Designing a nanobody against a PepSY domain-containing protein from Amaricoccus

Target sequence: MRIVPLAFAATLTALPAAAQNLPPANSLPLSEVVAKVEKTQPVRVFTEIEWEDDGYWDFDFINTDNRRARIRIDPFSGEPWSRRR

Starting nanobody, numbered sequentially along the chain: QVQLQESGGGLVQAGGSLRLSCAVSGITVSDYVLYWYRQAPGKQRELVAIILRSGSTAYADSAKGRFTISRDNTKNTVYLQMDNLKPEDTAVYYCNASRRRASYWGQGTQVTVSS

Here is the predicted structure of the unmutated complex.
Amino acid sequence: MRIVPLAFAATLTALPAAAQNLPPANSLPLSEVVAKVEKTQPVRVFTEIEWEDDGYWDFDFINTDNRRARIRIDPFSGEPWSRRR
Amino acid sequence: QVQLQESGGGLVQAGGSLRLSCAVSGITVSDYVLYWYRQAPGKQRELVAIILRSGSTAYADSAKGRFTISRDNTKNTVYLQMDNLKPEDTAVYYCNASRRRASYWGQGTQVTVSS
Repeated sequence: MRIVPLAFAATLTALPAAAQNLPPANSLPLSEVVAKVEKTQPVRVFTEIEWEDDGYWDFDFINTDNRRARIRIDPFSGEPWSRRR
Repeated sequence: QVQLQESGGGLVQAGGSLRLSCAVSGITVSDYVLYWYRQAPGKQRELVAIILRSGSTAYADSAKGRFTISRDNTKNTVYLQMDNLKPEDTAVYYCNASRRRASYWGQGTQVTVSS
């Protein structure tokens, strides 16, 4: 009887090699990042939380003045992200 | 190509009800955060209601308990049910669809509440 698990495994390896839609494994859990944002920003409700391929969390929210706000967060520190110049 | 068209505004007596509609084309409403805003004469535009992509909703204090935002994905339409209307609800009401880098506004519908 021939074993076919390799052909099935080869199908799974067809996943896009360039997909970078996950935070690094050694970064803070998202729950901790959210908690830090809530402590430091006047959040009424989060409207979007997304991981960006450039290496940061992108938080969109309505603030306590009912205005839209956005902040980019470093996944390792939980602090505001900025591109190094 | 993206169009948001509000309708359902008009004149209503205090205590009455209206249902606003926002017909959307060029985008799929379930992919966006949907908002209702309003602007009264001489005042800044203010948030009224939000429906998130998940379907969860939030309301400004002035609207809570009286207004209900909803979404019909099959008709690609967003609604604002407004009950127990007050003269201070008189304004032009705007729908907005937003996601990350995109934000689309309708042209507004007038709601006038007489005492």

The structures and binding effects described here, however plausible, are computed predictions and have not been measured.

1. S103D, in the binder's CDR3, is predicted to be highly advantageous. Serine only grazes target R68, whereas aspartate forms a salt bridge with it. Binder Y35, Y37 and N96 already contact this arginine, and the gain probably comes from adding a complementary charge to that cluster. The variant becomes the best design so far.

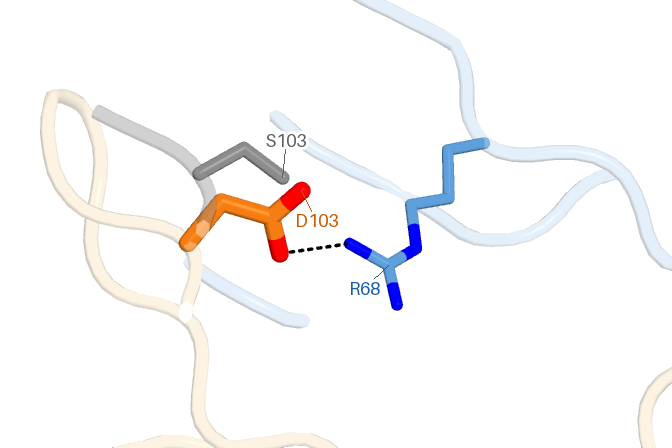
S103D beside target R68, with the old side chain in gray, the new one in orange and target residues in blue. Only one of the repeated predictions is pictured each time, with dashes for its possible hydrogen bonds; the description keeps to bonds found in a majority of the models.

2. Y35R + L52Y + Y59H ranks far lower and is set aside. In the best design so far, Y35 in CDR1 packs against target R68, while in CDR2, L52 rests on target T47 and Y59 brushes target R44. The variant has no reliable modelled pose, so its contacts are unknown. An arginine facing R68 could be repelled, but any of the edits may be responsible.

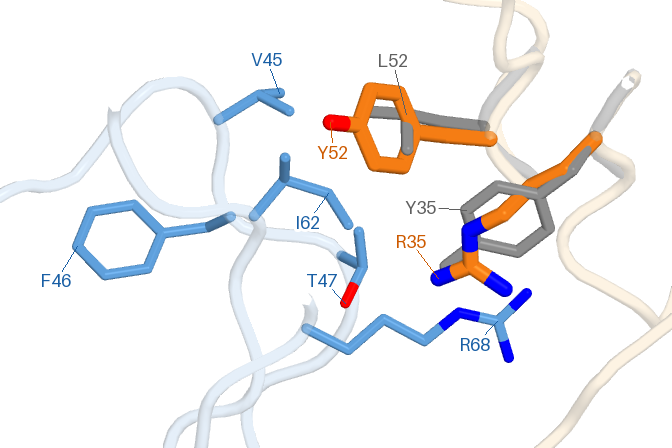
L52Y and Y35R, overlaid on the earlier pose, with target V45, F46, T47, I62 and R68.

3. T28I + L52K + S56G underperforms badly in silico and is dropped. Binder positions 28 and 56 make no lasting contact before or after. K52 still lies against target T47, but brings a charge to a spot that leucine filled with hydrocarbon. Binder R100 loses its backbone hydrogen bond to target E48, and binder L47 moves from target N66 to I62. New salt bridges from binder R53 and R99 to target E50 apparently do not compensate.

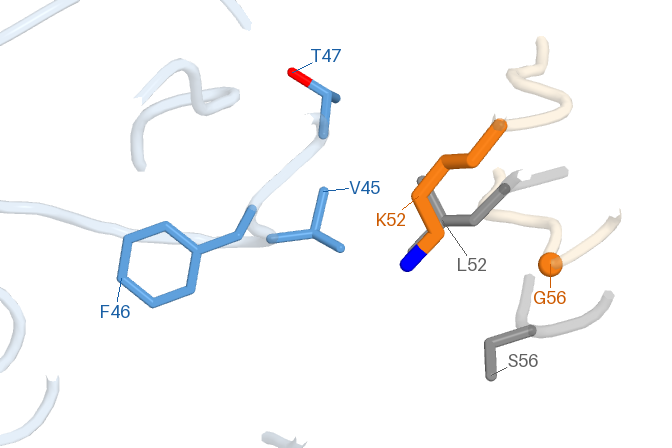
L52K and S56G with target V45, F46 and T47.

4. S30R + A58V + S98K is predicted to bind more tightly. In CDR3, a serine that skims target R68 gives way to a lysine that bridges target E48 and D60. In CDR2, valine turns a glancing contact with target V45 into hydrophobic packing. Binder position 30 stays clear of the target, and binder R53 switches its salt bridge from target E48 to E50. Both the lysine and the valine plausibly help, though this comparison cannot separate them. All three edits are carried forward.

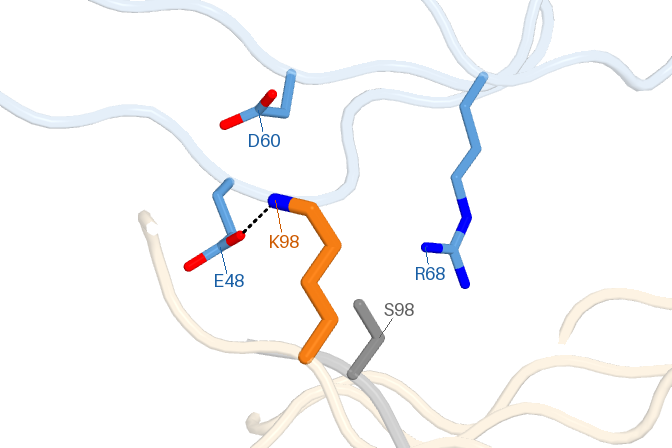
S98K with target E48, D60 and R68.

5. I50M + N96Y + R100T is predicted to be severely damaging and is not kept. It changes three contacts together: binder I50 packing on target I62, binder N96 hydrogen bonding to target R68, and binder R100 pairing with target E50 and E52. Threonine cannot replace those salt bridges, but the variant yields no trustworthy pose in which to weigh that loss against the others.

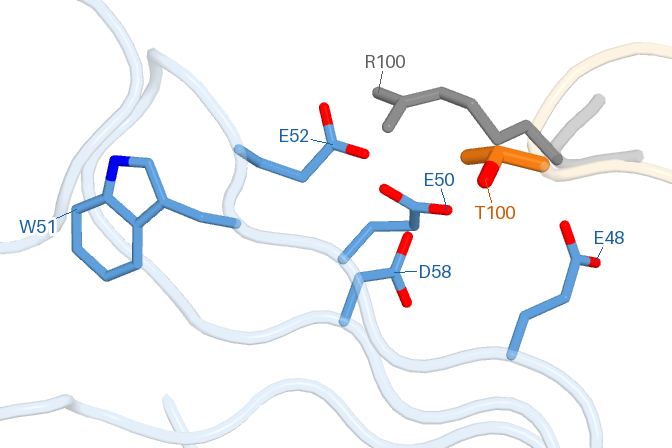
R100T, overlaid on the earlier pose, with target E48, E50, W51, E52 and D58.

6. L52I ranks far lower, and leucine stays. Isoleucine still packs on target T47, yet binder K98 loses both salt bridges and binder R53 loses its own. Binder R100 gains a bridge to target D58 but also approaches the like-charged target R70. Isoleucine branches closer to the backbone than leucine, and this may shift how the binder sits. Even an isomer can thus disturb contacts beyond its own position.

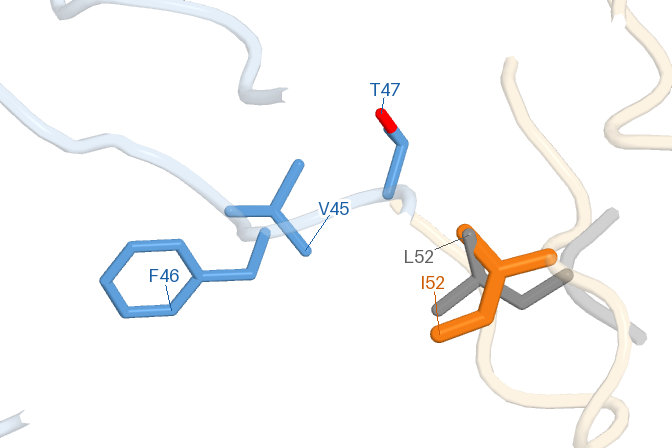
L52I with target V45, F46 and T47.

7. Y35S + N96E + K98R is predicted to be strongly deleterious and is discarded. It removes the binder ring that packs on target R68, alters a hydrogen-bond partner of that arginine, and replaces the lysine bridging target E48 and D60. On charge alone, glutamate and arginine look suitable for these sites, but no convincing pose emerges to show either one pairing.

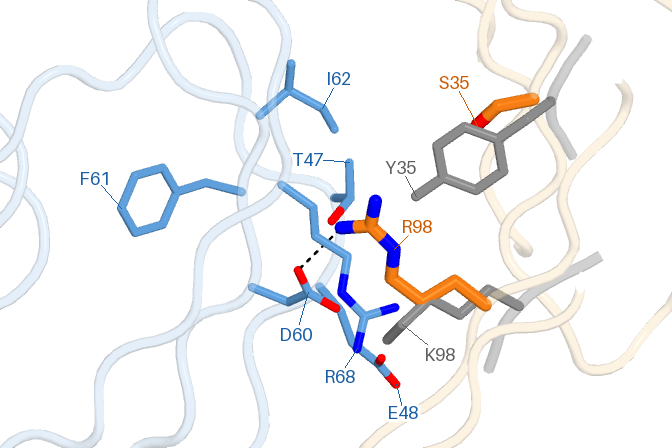
K98R and Y35S with target T47, E48, D60, F61, I62 and R68.

8. Y35L + Y59F + R100F underperforms by a wide margin in silico and is rejected. Its placement on the target is uncertain. Binder Y59 had hydrogen bonded to target R44 through backbone, a contact phenylalanine could in principle preserve. Likelier costs are the loss of the aromatic ring against target R68 and of the positive charge beside target E50 and E52.

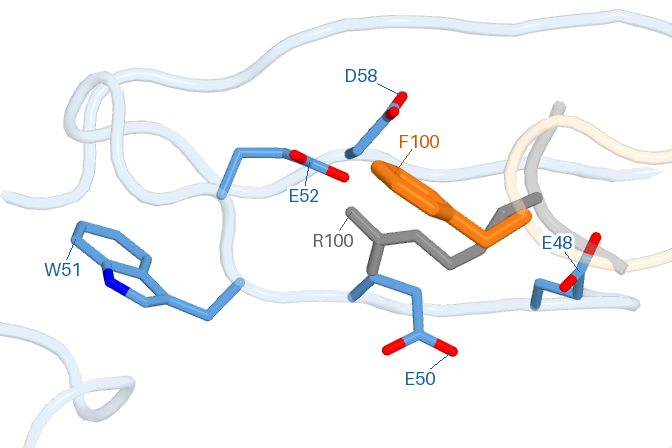
R100F, overlaid on the earlier pose, with target E48, E50, W51, E52 and D58.

9. I50S + Y59T + K98N is predicted to bind more weakly and is not adopted. The small, polar S50 scarcely reaches target I62, and T59 keeps only a faint contact with target R44. N98 lies against target R68 instead of bridging E48 and D60. Binder V33 and Y37 also lose their packing on target T47 and R68, respectively. These losses seem to outweigh new contacts from binder L47 and V58.

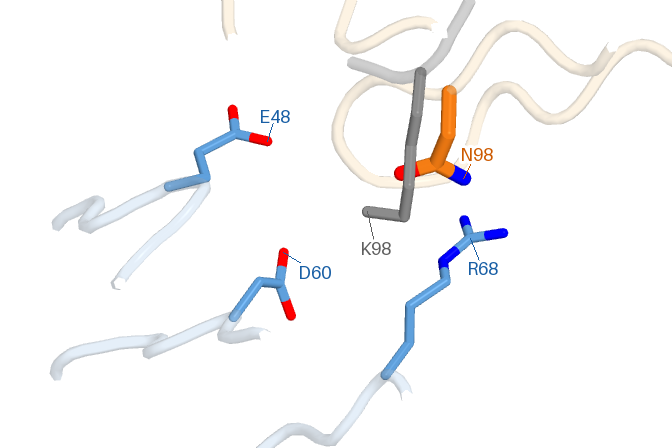
K98N with target E48, D60 and R68.

10. K98E ranks lower, so lysine is retained. Glutamate finds a partner, packing and forming a salt bridge with target R68, but gives up target E48 and D60. Binder R99 picks up E48, while binder R53 and R100 lose bridges to target E50 and E52, respectively. Position 98 can reach either charge, and the positive side chain appears more useful, perhaps because binder D103 already pairs with R68.

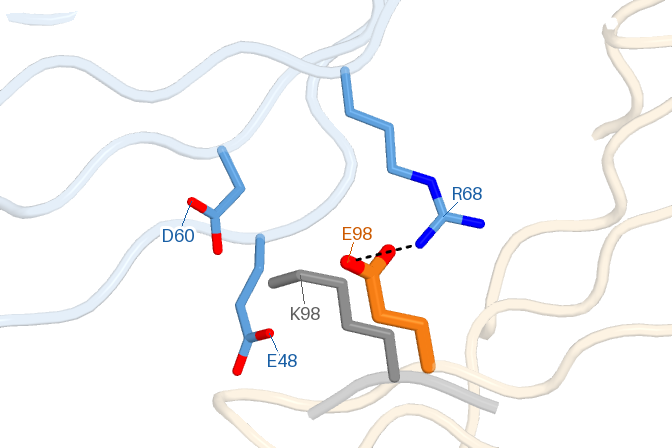
K98E with target E48, D60 and R68.

11. Y35W + V58S + Y59W is predicted to bind far more weakly and is left behind. It enlarges the binder residues next to target R68 and R44 and makes the one packing on target V45 small and polar. Crowding and lost hydrophobic contact are both possible causes, but without a dependable pose neither can be confirmed.

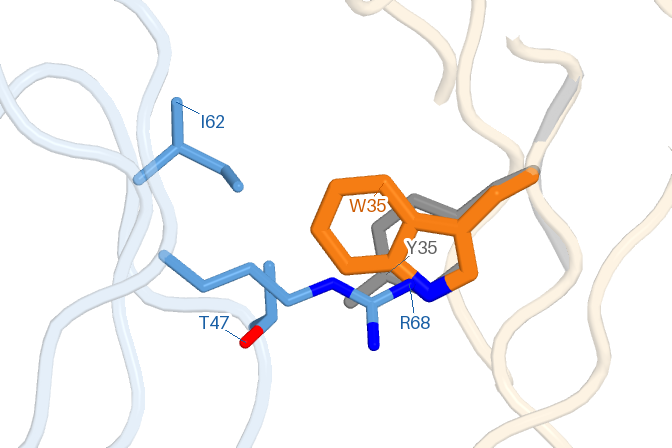
Y35W, overlaid on the earlier pose, with target T47, I62 and R68.

12. V33L + Y35F + L52V falls far lower in the ranking and is dropped. Binder V33 and L52 both pack on target T47, and the edits lengthen one and shorten the other, while Y35 loses its hydroxyl beside target R68. Each change is conservative, yet together they leave no credible pose, suggesting that this surface is sensitive to exact shape.

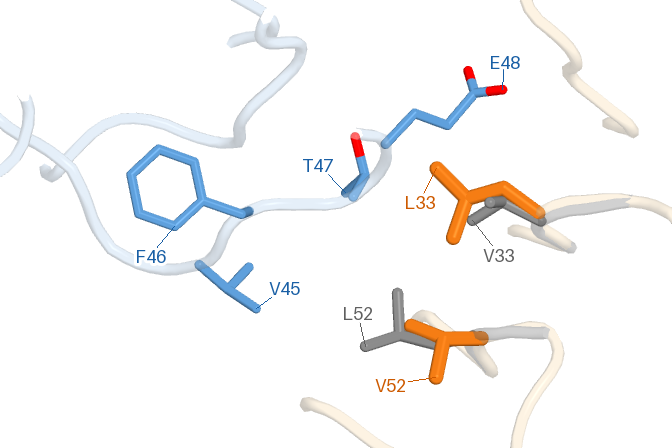
V33L and L52V, overlaid on the earlier pose, with target V45, F46, T47 and E48.

13. D103S is predicted to be very damaging, and aspartate remains. Restoring the original serine removes the salt bridge to target R68, and the complex can no longer be modelled with confidence. This mirrors variant 1 and indicates that the edits from variant 4 cannot stand in for that charge pair.

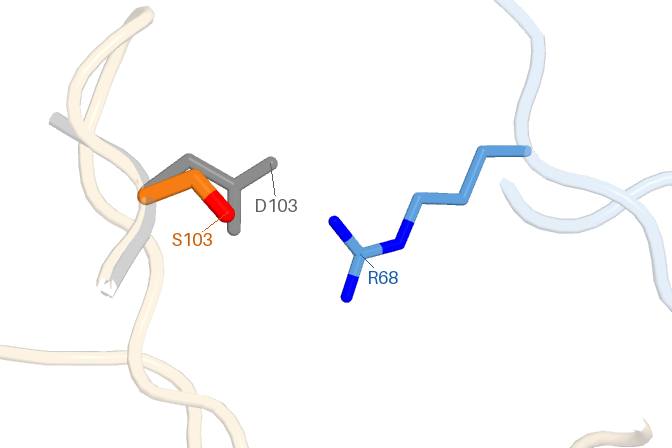
D103S, overlaid on the earlier pose, with target R68.

14. V33T, in CDR1, underperforms in silico and is not kept. Threonine is similar in shape to valine and still packs on target T47, but binder K98 loses its bridge to target E48. Exchanging a methyl for a hydroxyl may make the packing less favorable or disturb the nearby charge pair.

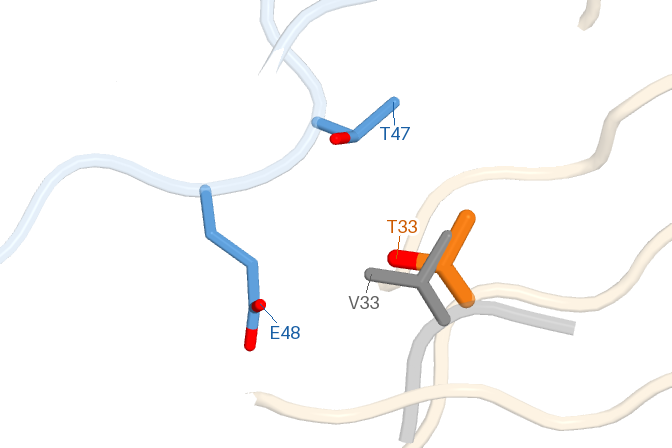
V33T with target T47 and E48.

15. D31S + Y32H + R53L is predicted to be beneficial and becomes the best design so far. The two CDR1 positions make no persistent target contact in either form. In CDR2, leucine gives up the arginine's salt bridge to target E50 and gains nothing in its place. The contacts do not explain the improvement, although they suggest that this bridge is dispensable.

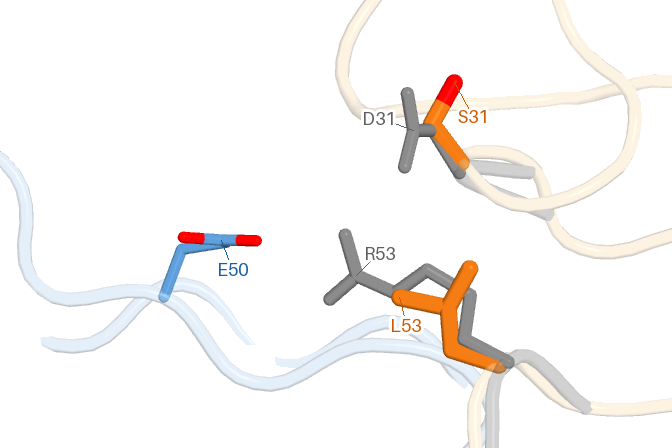
R53L and D31S with target E50.

16. V33Q + I50V + R100Y ranks far lower and is discarded. It puts a longer, polar side chain where binder V33 packs on target T47 and E48, trims the binder's contact with target I62, and removes the charge facing target E50 and E52. No reliable pose is found, and the penalty cannot be assigned to a single edit.

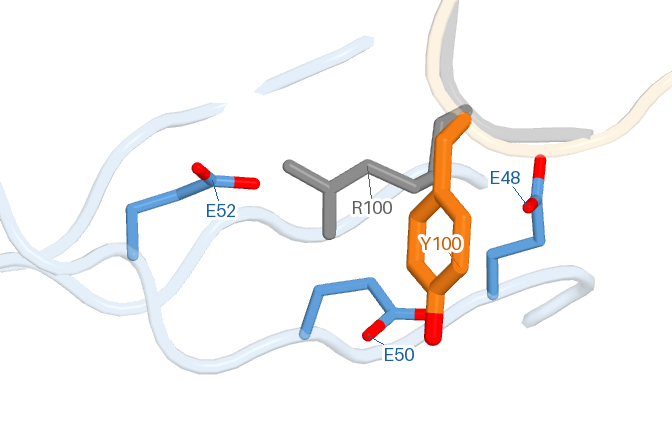
R100Y, overlaid on the earlier pose, with target E48, E50 and E52.

17. S31N + L53R + K98S is predicted to bind more weakly and is set aside. Binder position 31 remains out of contact. The restored R53 bridges target E48 and E50, while S98 abandons target E48 and D60 and only grazes R68. Together with variants 10 and 15, this suggests that a positive charge is worth more at binder position 98 than at 53.

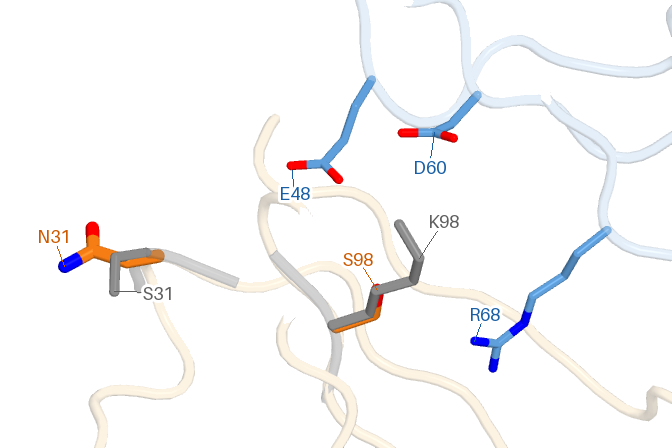
K98S and S31N with target E48, D60 and R68.

18. K98R + R100W + D103F is predicted to be highly deleterious and is rejected. All three CDR3 residues had formed salt bridges: K98 with target E48 and D60, R100 with target E50 and E52, and D103 with target R68. Two become uncharged aromatics, and the pose is unresolved. Given variant 13, losing D103 could be enough, so little is learned about arginine at 98.

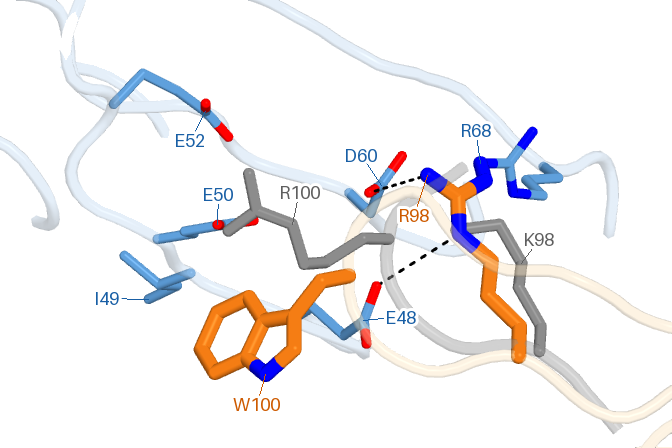
R100W and K98R with target E48, I49, E50, E52, D60 and R68.

19. V33S + I50R + R101K underperforms severely in silico and is not adopted. It shrinks the binder residue packing on target T47 and E48 and sets a charge against the hydrophobic target I62. Lysine at binder position 101 retains the positive charge that sat close to target R70. Disrupted packing is a reasonable guess, but there is no firm pose to support it.

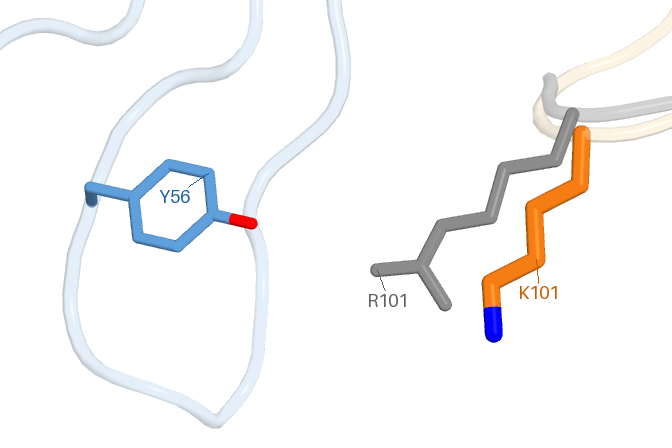
R101K, overlaid on the earlier pose, with target Y56.

The best design overall is variant 15, which carries S30R + D31S + Y32H + R53L + A58V + S98K + S103D. It ranks far higher than the starting nanobody, and its interface is modelled with confidence.

Final sequence: QVQLQESGGGLVQAGGSLRLSCAVSGITVRSHVLYWYRQAPGKQRELVAIILLSGSTVYADSAKGRFTISRDNTKNTVYLQMDNLKPEDTAVYYCNAKRRRADYWGQGTQVTVSS

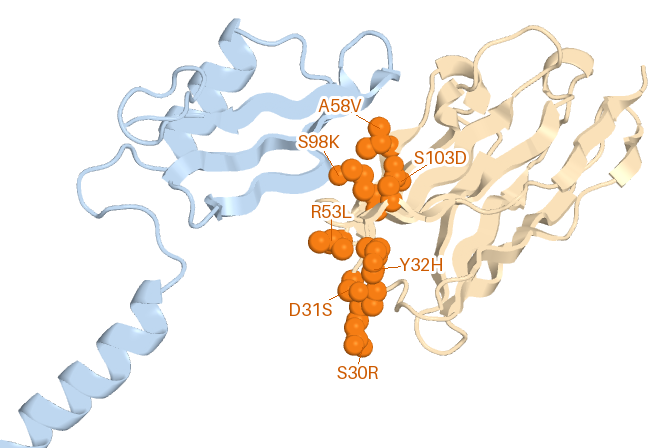
The final complex, with the target in pale blue, the binder in pale orange and side chains that differ from the start as orange spheres.

On this target, the predictions favor a binder that matches the mixed charges of the strands. The clearest preference is for aspartate at binder position 103, paired with target R68 and accompanied by packing from binder Y35 and Y37 and hydrogen bonds from Y37 and N96. The target's acidic residues are met by binder K98, for E48 and D60, and binder R100, for E50 and E52. Every variant that replaces Y35, N96 or R100 ranks far lower, although each also contains other edits.

Beside these charges, the predictions favor closely fitted aliphatic side chains: binder V33 and L52 on target T47, binder I50 on target I62, and binder V58 on target V45. Single edits support valine over threonine at 33 and leucine over isoleucine at 52, while the evidence for 50 and 58 comes only from combined edits. Framework residues L47 and Q44 of the binder add contacts with target N66 and R67, but are never varied.

The changes to avoid, by these predictions, are removing the charge at binder position 103, reversing it at 98, and reshaping or adding polarity to the residues that pack on target T47. A salt bridge from binder position 53 appears unnecessary.